# Design review: a minibinder against Streptomyces RidA

The starting design is an 89-residue helical minibinder lying against the helices of a Streptomyces enamine deaminase, RidA. Nothing here has been assayed: the structures and all effects on binding are model predictions.

Target sequence: MERTAVNPVTWSVEMGFNQGEVVSGHTRTLYISGQTAMNADGKPQHDGDMPAQLALSVGNLEAVLGEAGMSLAHLVRLNVYTTDVDLVFQHYGVLAARLGAAGVAPTTTMLGVTRLAIPGQMVELEGTAVA

Starting design: SELNEADRRELRSIEEKQRGLAEYKPAFIKKHRERMAELIREDGEGNRDYIRMLEIPADGGMEGFPIYAADLAEAKRRLFERVRERARQ

From binder helix 1, L21 and Y24 cover target A97, G100 and A101. R35 forms a salt bridge with target E14, although the binder's E38 brings a like charge close by. From helix 2, M53 and L54 meet target F89 and M15, the G61 backbone hydrogen-bonds to the backbone of target Q90 and G93, and E63 hydrogen-bonds to target H91. F65 and Y68 rest on target A97, while Y68 and D71 engage target R98.

Each variant is built from and compared with the incumbent, the best design so far. Residues belong to the binder unless marked as the target's.

## K17E+G20L

Flag on K17E+G20L: predicted affinity loss. In helix 1, K17 grazes target A101, and G20 grazes target G100 and A101. The variant cannot be placed reliably, so its contacts are unknown. Leucine may crowd this close approach, but the charge reversal could also be responsible.

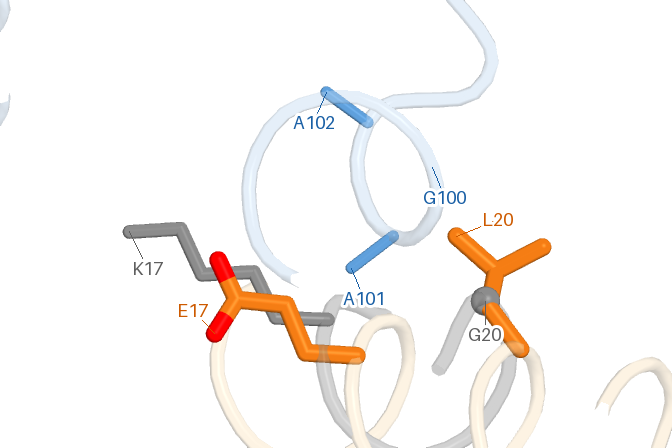
K17E+G20L is overlaid on the earlier pose near target G100, A101 and A102, with old side chains gray, new ones orange and target residues blue. In every panel, a dashed line is a polar contact in that particular model; the text counts only contacts that most of the models share.

## E16N+G64S

Against the incumbent, E16N+G64S is predicted to bind more weakly, and its placement is uncertain. E16 only brushes target A101, while G64 faces target G93, V94, A97 and R98. A serine hydroxyl there may lack room or a hydrogen-bond partner.

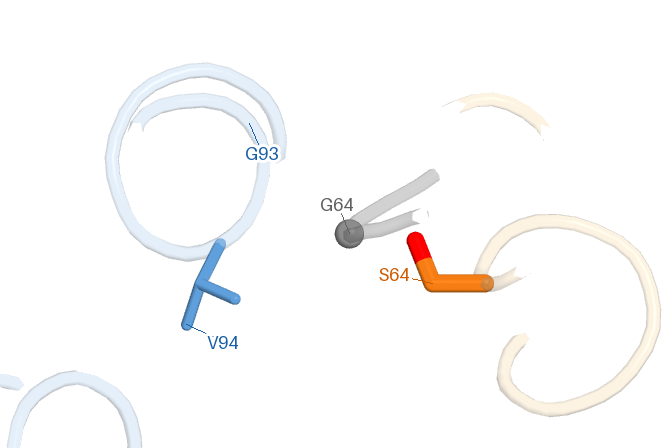
G64S is overlaid on the earlier pose beside target G93 and V94.

## L21G+R35N

L21G+R35N behaves as a compromised binder in the model, with no dependable pose. Glycine removes the side chain covering target A97 and A101, and neutral asparagine cannot keep the salt bridge to target E14. Either loss could matter.

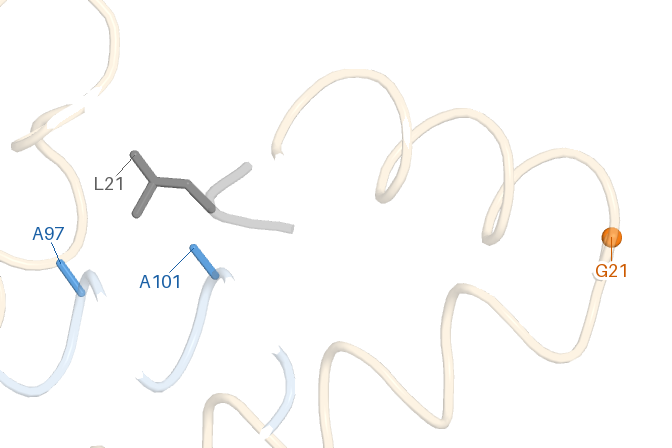
L21G is overlaid on the earlier pose beside target A97 and A101.

## G20Y+F65Y

For G20Y+F65Y, computed binding is weaker than the incumbent's, and no clear pose emerges. One change puts a large ring close to target G100 and A101. The other adds a hydroxyl to the ring lying on target A97. Crowding or burial of a polar group could explain the result.

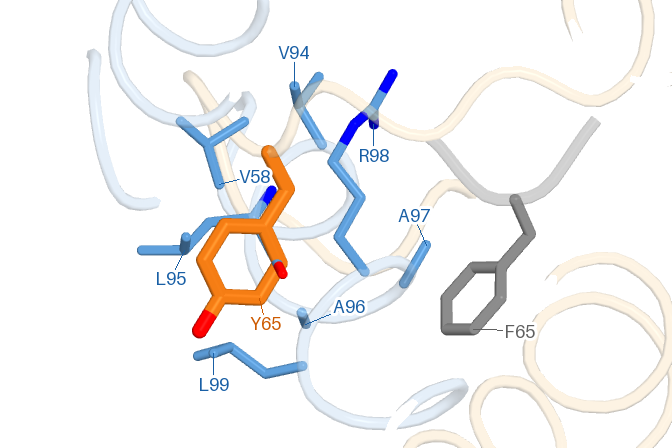
F65Y is overlaid on the earlier pose near target V94, A97 and R98.

## F65E+D71G

The predicted call on F65E+D71G is reduced binding, again without a trustworthy pose. A carboxylate replaces the ring on target A97, whose methyl group offers a charge nothing. Glycine removes the salt bridge to target R98 and may loosen helix 2.

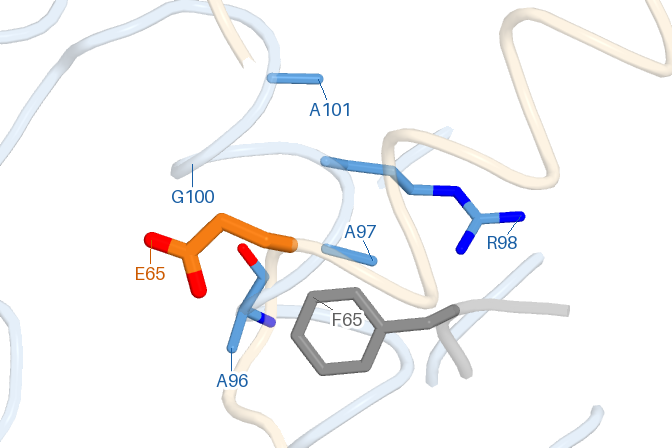
F65E is overlaid on the earlier pose near target A97, R98 and A101.

## L21P+Y50D+F65H

L21P+Y50D+F65H yields a looser binder in the prediction, with an unresolved pose. L21 and F65 both give target A97 nonpolar cover; proline tends to disrupt a helix, and histidine is more polar. Aspartate also replaces a ring that skims target W11 and M15. The effects cannot be separated.

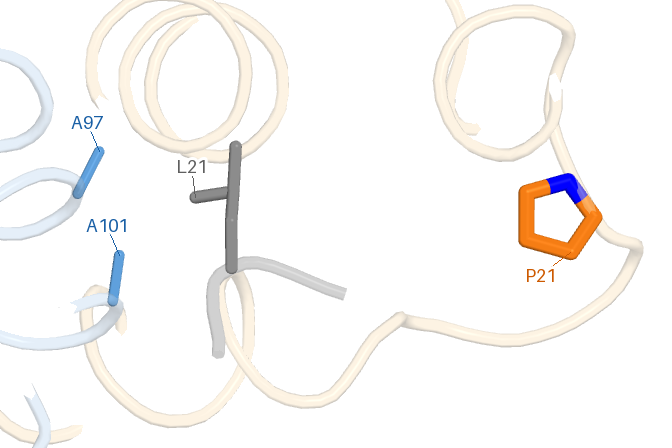
L21P is overlaid on the earlier pose beside target A97 and A101.

## Y24R+F65Y

Flag on Y24R+F65Y: predicted affinity loss, with no reliable placement. Y24 lies against target G100, where the absence of a side chain probably suits a flat ring better than a flexible cation. F65Y again adds polarity near target A97, but is never tested alone.

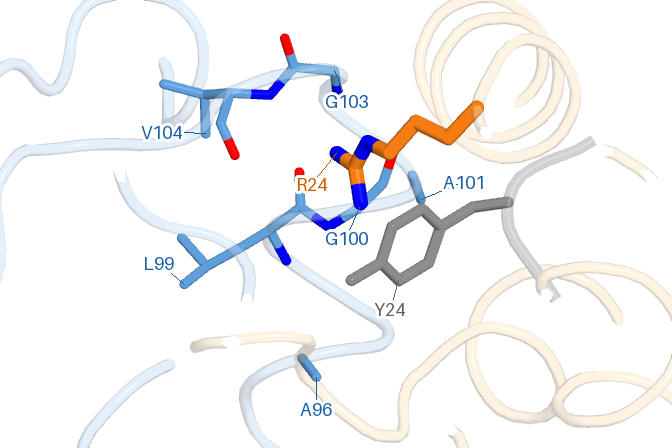
Y24R is overlaid on the earlier pose near target L99, G100 and A101.

## L21Y+R35M

Compared with the incumbent, L21Y+R35M is expected to bind more weakly, and the model cannot settle on a pose. Tyrosine may fit target A97 and A101 less well than leucine. Methionine keeps much of arginine's reach but lacks the charge that pairs with target E14.

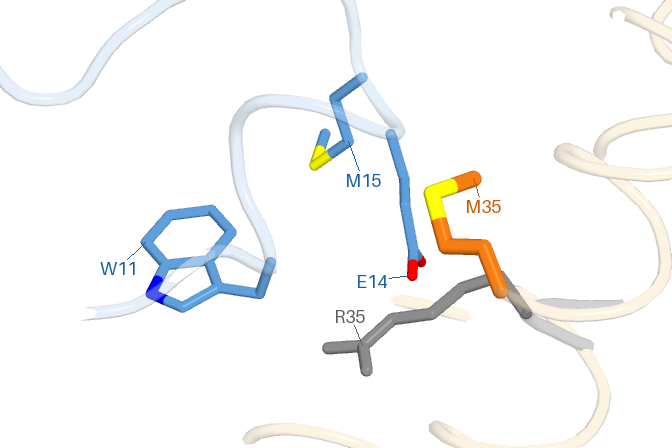
R35M is overlaid on the earlier pose near target W11, E14 and M15.

## P57Y+G64A

P57Y+G64A behaves as a greatly improved binder in the model and becomes the incumbent. P57, in helix 2, has no consistent target contact. Y57 nestles against target M15, F89 and Y92 and hydrogen-bonds to the backbone of target M15. A64 rests on target G93, which glycine only grazed.

Elsewhere, H32 and Y50 gain hydrogen bonds to the backbone and side chain region of target E14, and M53 reaches target M15. The E38 repulsion disappears, as does the bond from E63 to target H91. Filling a hydrophobic site while removing a helical proline is the likeliest explanation, though neither change is isolated.

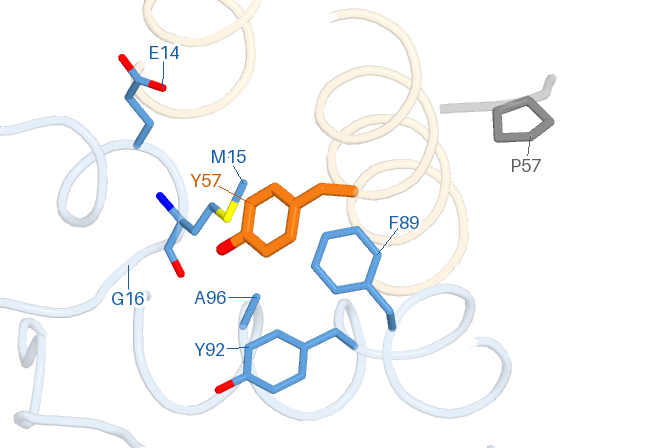
P57Y is shown with the old binder overlaid on the new pose, near target M15, F89 and Y92.

## G60A+Y68H

For G60A+Y68H, predicted binding is far weaker than the incumbent's. G60 skims target Q90 and G93, and alanine lightly touches the whole target stretch from F89 to G93. H68 keeps tyrosine's contacts with target A97 and R98. These contacts do not explain so large a drop, though tight space at 60 or the smaller ring at 68 may contribute.

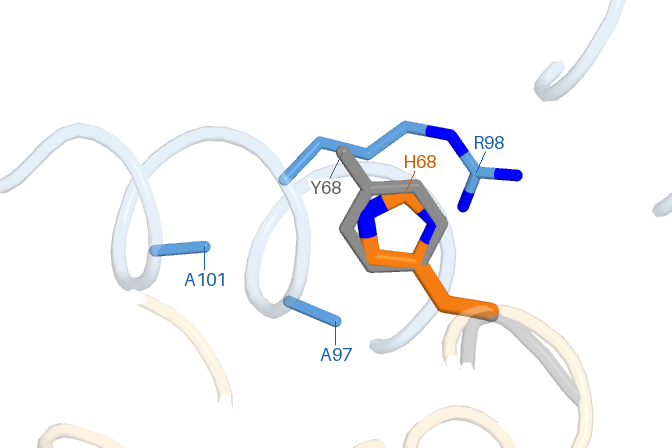
Y68H is shown beside target A97, R98 and A101.

## F28W+Y50F+G61M

The predicted call on F28W+Y50F+G61M is enhanced binding, and all three changes carry forward. F28 has no stable contact, whereas W28 leans on target E14 and hydrogen-bonds to its backbone. F50 gives up tyrosine's bond to target E14 and only brushes target W11 and M15. M61 covers target G93 and A96, where glycine merely grazed G93.

H32 shifts from the backbone of target E14 to its side chain. R35 loses its salt bridge, and Y68 leaves target A97. The added nonpolar coverage plausibly outweighs these losses.

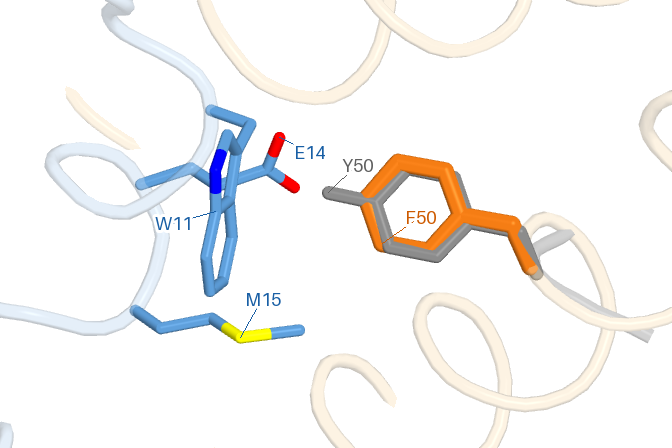
Y50F is shown beside target W11, E14 and M15.

## K17R+G60K+M61F

K17R+G60K+M61F yields a far looser binder in the prediction, with no credible pose. In the incumbent, K17 forms a salt bridge with target E62, which arginine could in principle keep. Lysine at 60 and a rigid ring at 61 may overfill the close approach to target Q90, G93 and A96.

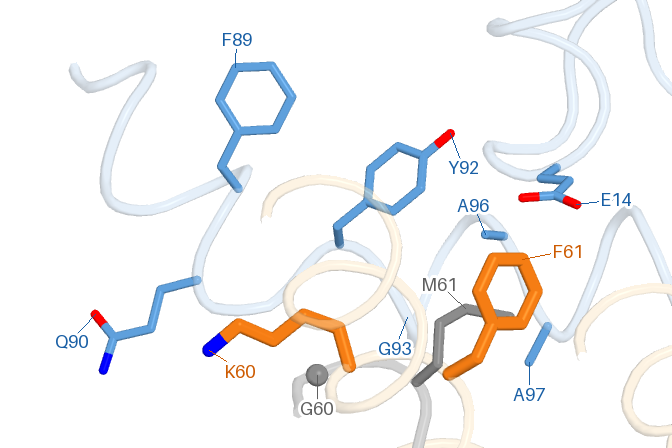
M61F and G60K are shown near target F89, Q90, G93 and A96.

## Q18A+G20A+Y68E

Flag on Q18A+G20A+Y68E: a large predicted affinity loss. Position 18 makes no lasting contact in either form, and A20 sits more firmly on target A101. E68 stays against target R98 and adds a salt bridge.

Y24 gains target A101, M61 gains target A97, and R35 regains its salt bridge. However, K17 loses target E62, and W28 and H32 lose contacts with target E14. As both replacements of Y68 accompany steep drops, its ring may be worth more than an extra charge pair.

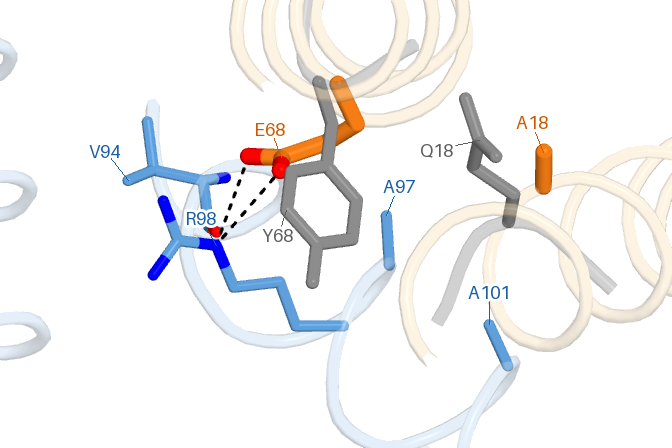
Y68E and Q18A are shown with target V94, A97, R98 and A101.

## G20A+A64G

Against the incumbent, G20A+A64G is predicted to bind more tightly, and it takes over. A20 just touches target A101, as glycine did. The restored G64 trades alanine's firmer contact with target G93 for light contact with target G93, V94 and A97.

Y24 gains target A101, F50 settles against target E14, and R35 recovers its salt bridge. W28 loses its hold on target E14, and H32 its hydrogen bond. Alanine may stabilize helix 1 while glycine lets helix 2 reseat. G20A alone is therefore unlikely to explain the previous drop.

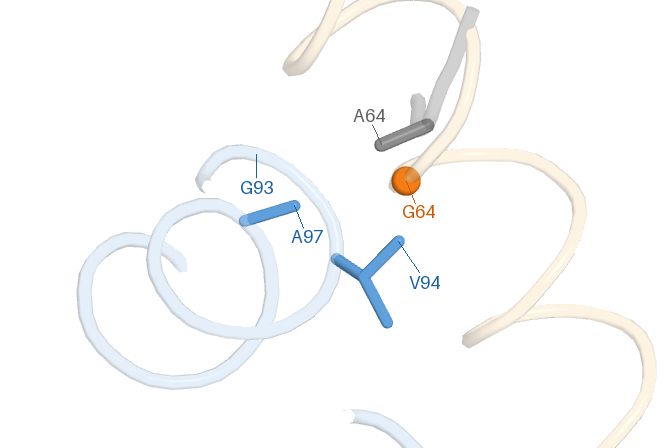
A64G is shown beside target G93, V94 and A97.

## E2R+A73K

E2R+A73K behaves in the model as roughly equivalent to the incumbent, which stays. Neither the N-terminal loop position nor the helix 2 position contacts the target consistently, before or after, so the added positive charge appears to find no partner.

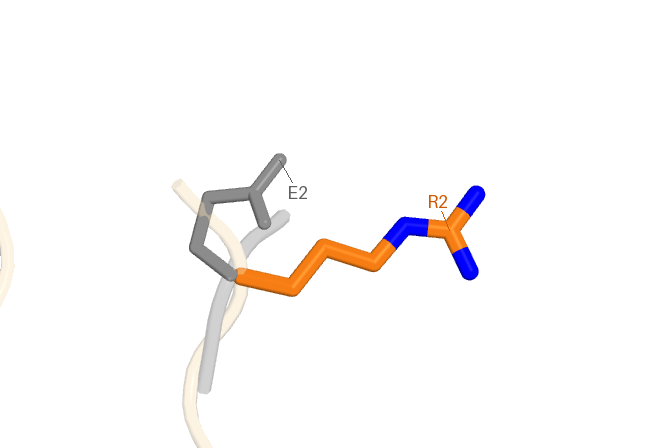
E2R is shown with no target residue close enough to draw.

## L3F+F50Y+R78A

For L3F+F50Y+R78A, predicted binding is about level with the incumbent's, and the changes are not kept. Positions 3 and 78 remain clear of the target. Y50 exchanges phenylalanine's packing against target W11 and E14 for a hydrogen bond to target E14, apparently an even trade.

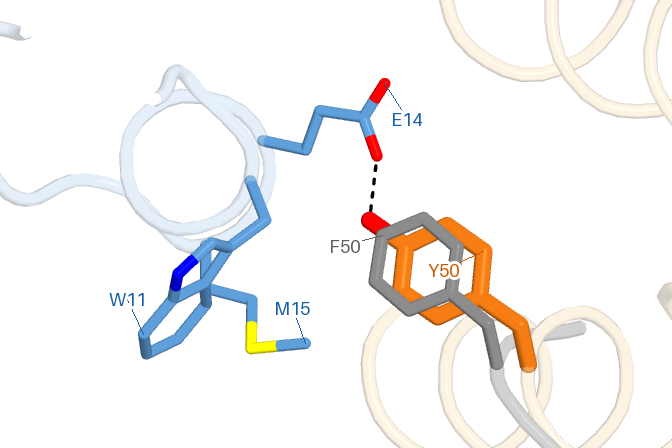
F50Y is shown beside target W11, E14 and M15.

## The final design

The best design is the G20A+A64G variant, which differs from the start by G20A+F28W+Y50F+P57Y+G61M. Its predicted binding is far stronger, and its interface is modelled with confidence.

Final sequence: SELNEADRRELRSIEEKQRALAEYKPAWIKKHRERMAELIREDGEGNRDFIRMLEIYADGMMEGFPIYAADLAEAKRRLFERVRERARQ

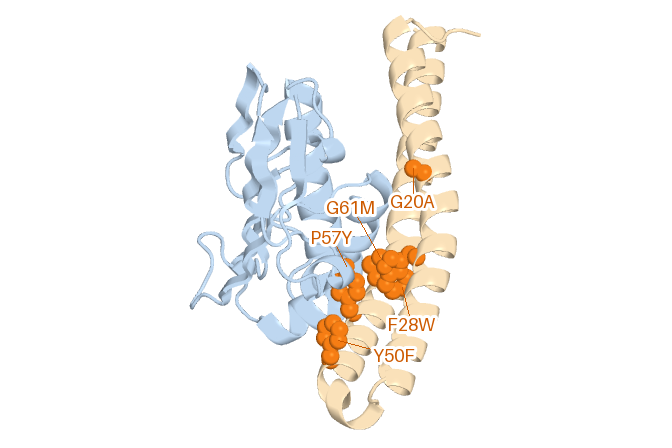
The final complex shows the target in pale blue and the binder in pale orange, with side chains that differ from the start as orange spheres.

## What this target wants

The predictions favor broad nonpolar coverage, though every variant combines changes, so individual preferences are inferred. Y57 supplies both a ring and a hydrogen bond in the patch formed by target M15, F89, Y92 and A96, supported by M53, L54 and I56. Either phenylalanine or tyrosine serves at 50.

The target's small residues, G93, A96, A97, G100 and A101, appear to want cover from flexible M61, aliphatic L21 and aromatic Y24, F65 and Y68. I67 adds contact with target V94. Polar partners complete the interface: K17 with target E62, R35 with target E14, E63 with target H91, and D71 with target R98.

Where the helices approach closely, the predictions favor small residues: alanine or glycine at 20, glycine at 60, and glycine or perhaps alanine at 64. They argue against bulk at 20 and 60, more polar residues at 65, replacing L21 or Y68, and neutralizing R35 or D71. Changes away from the interface bring no predicted benefit.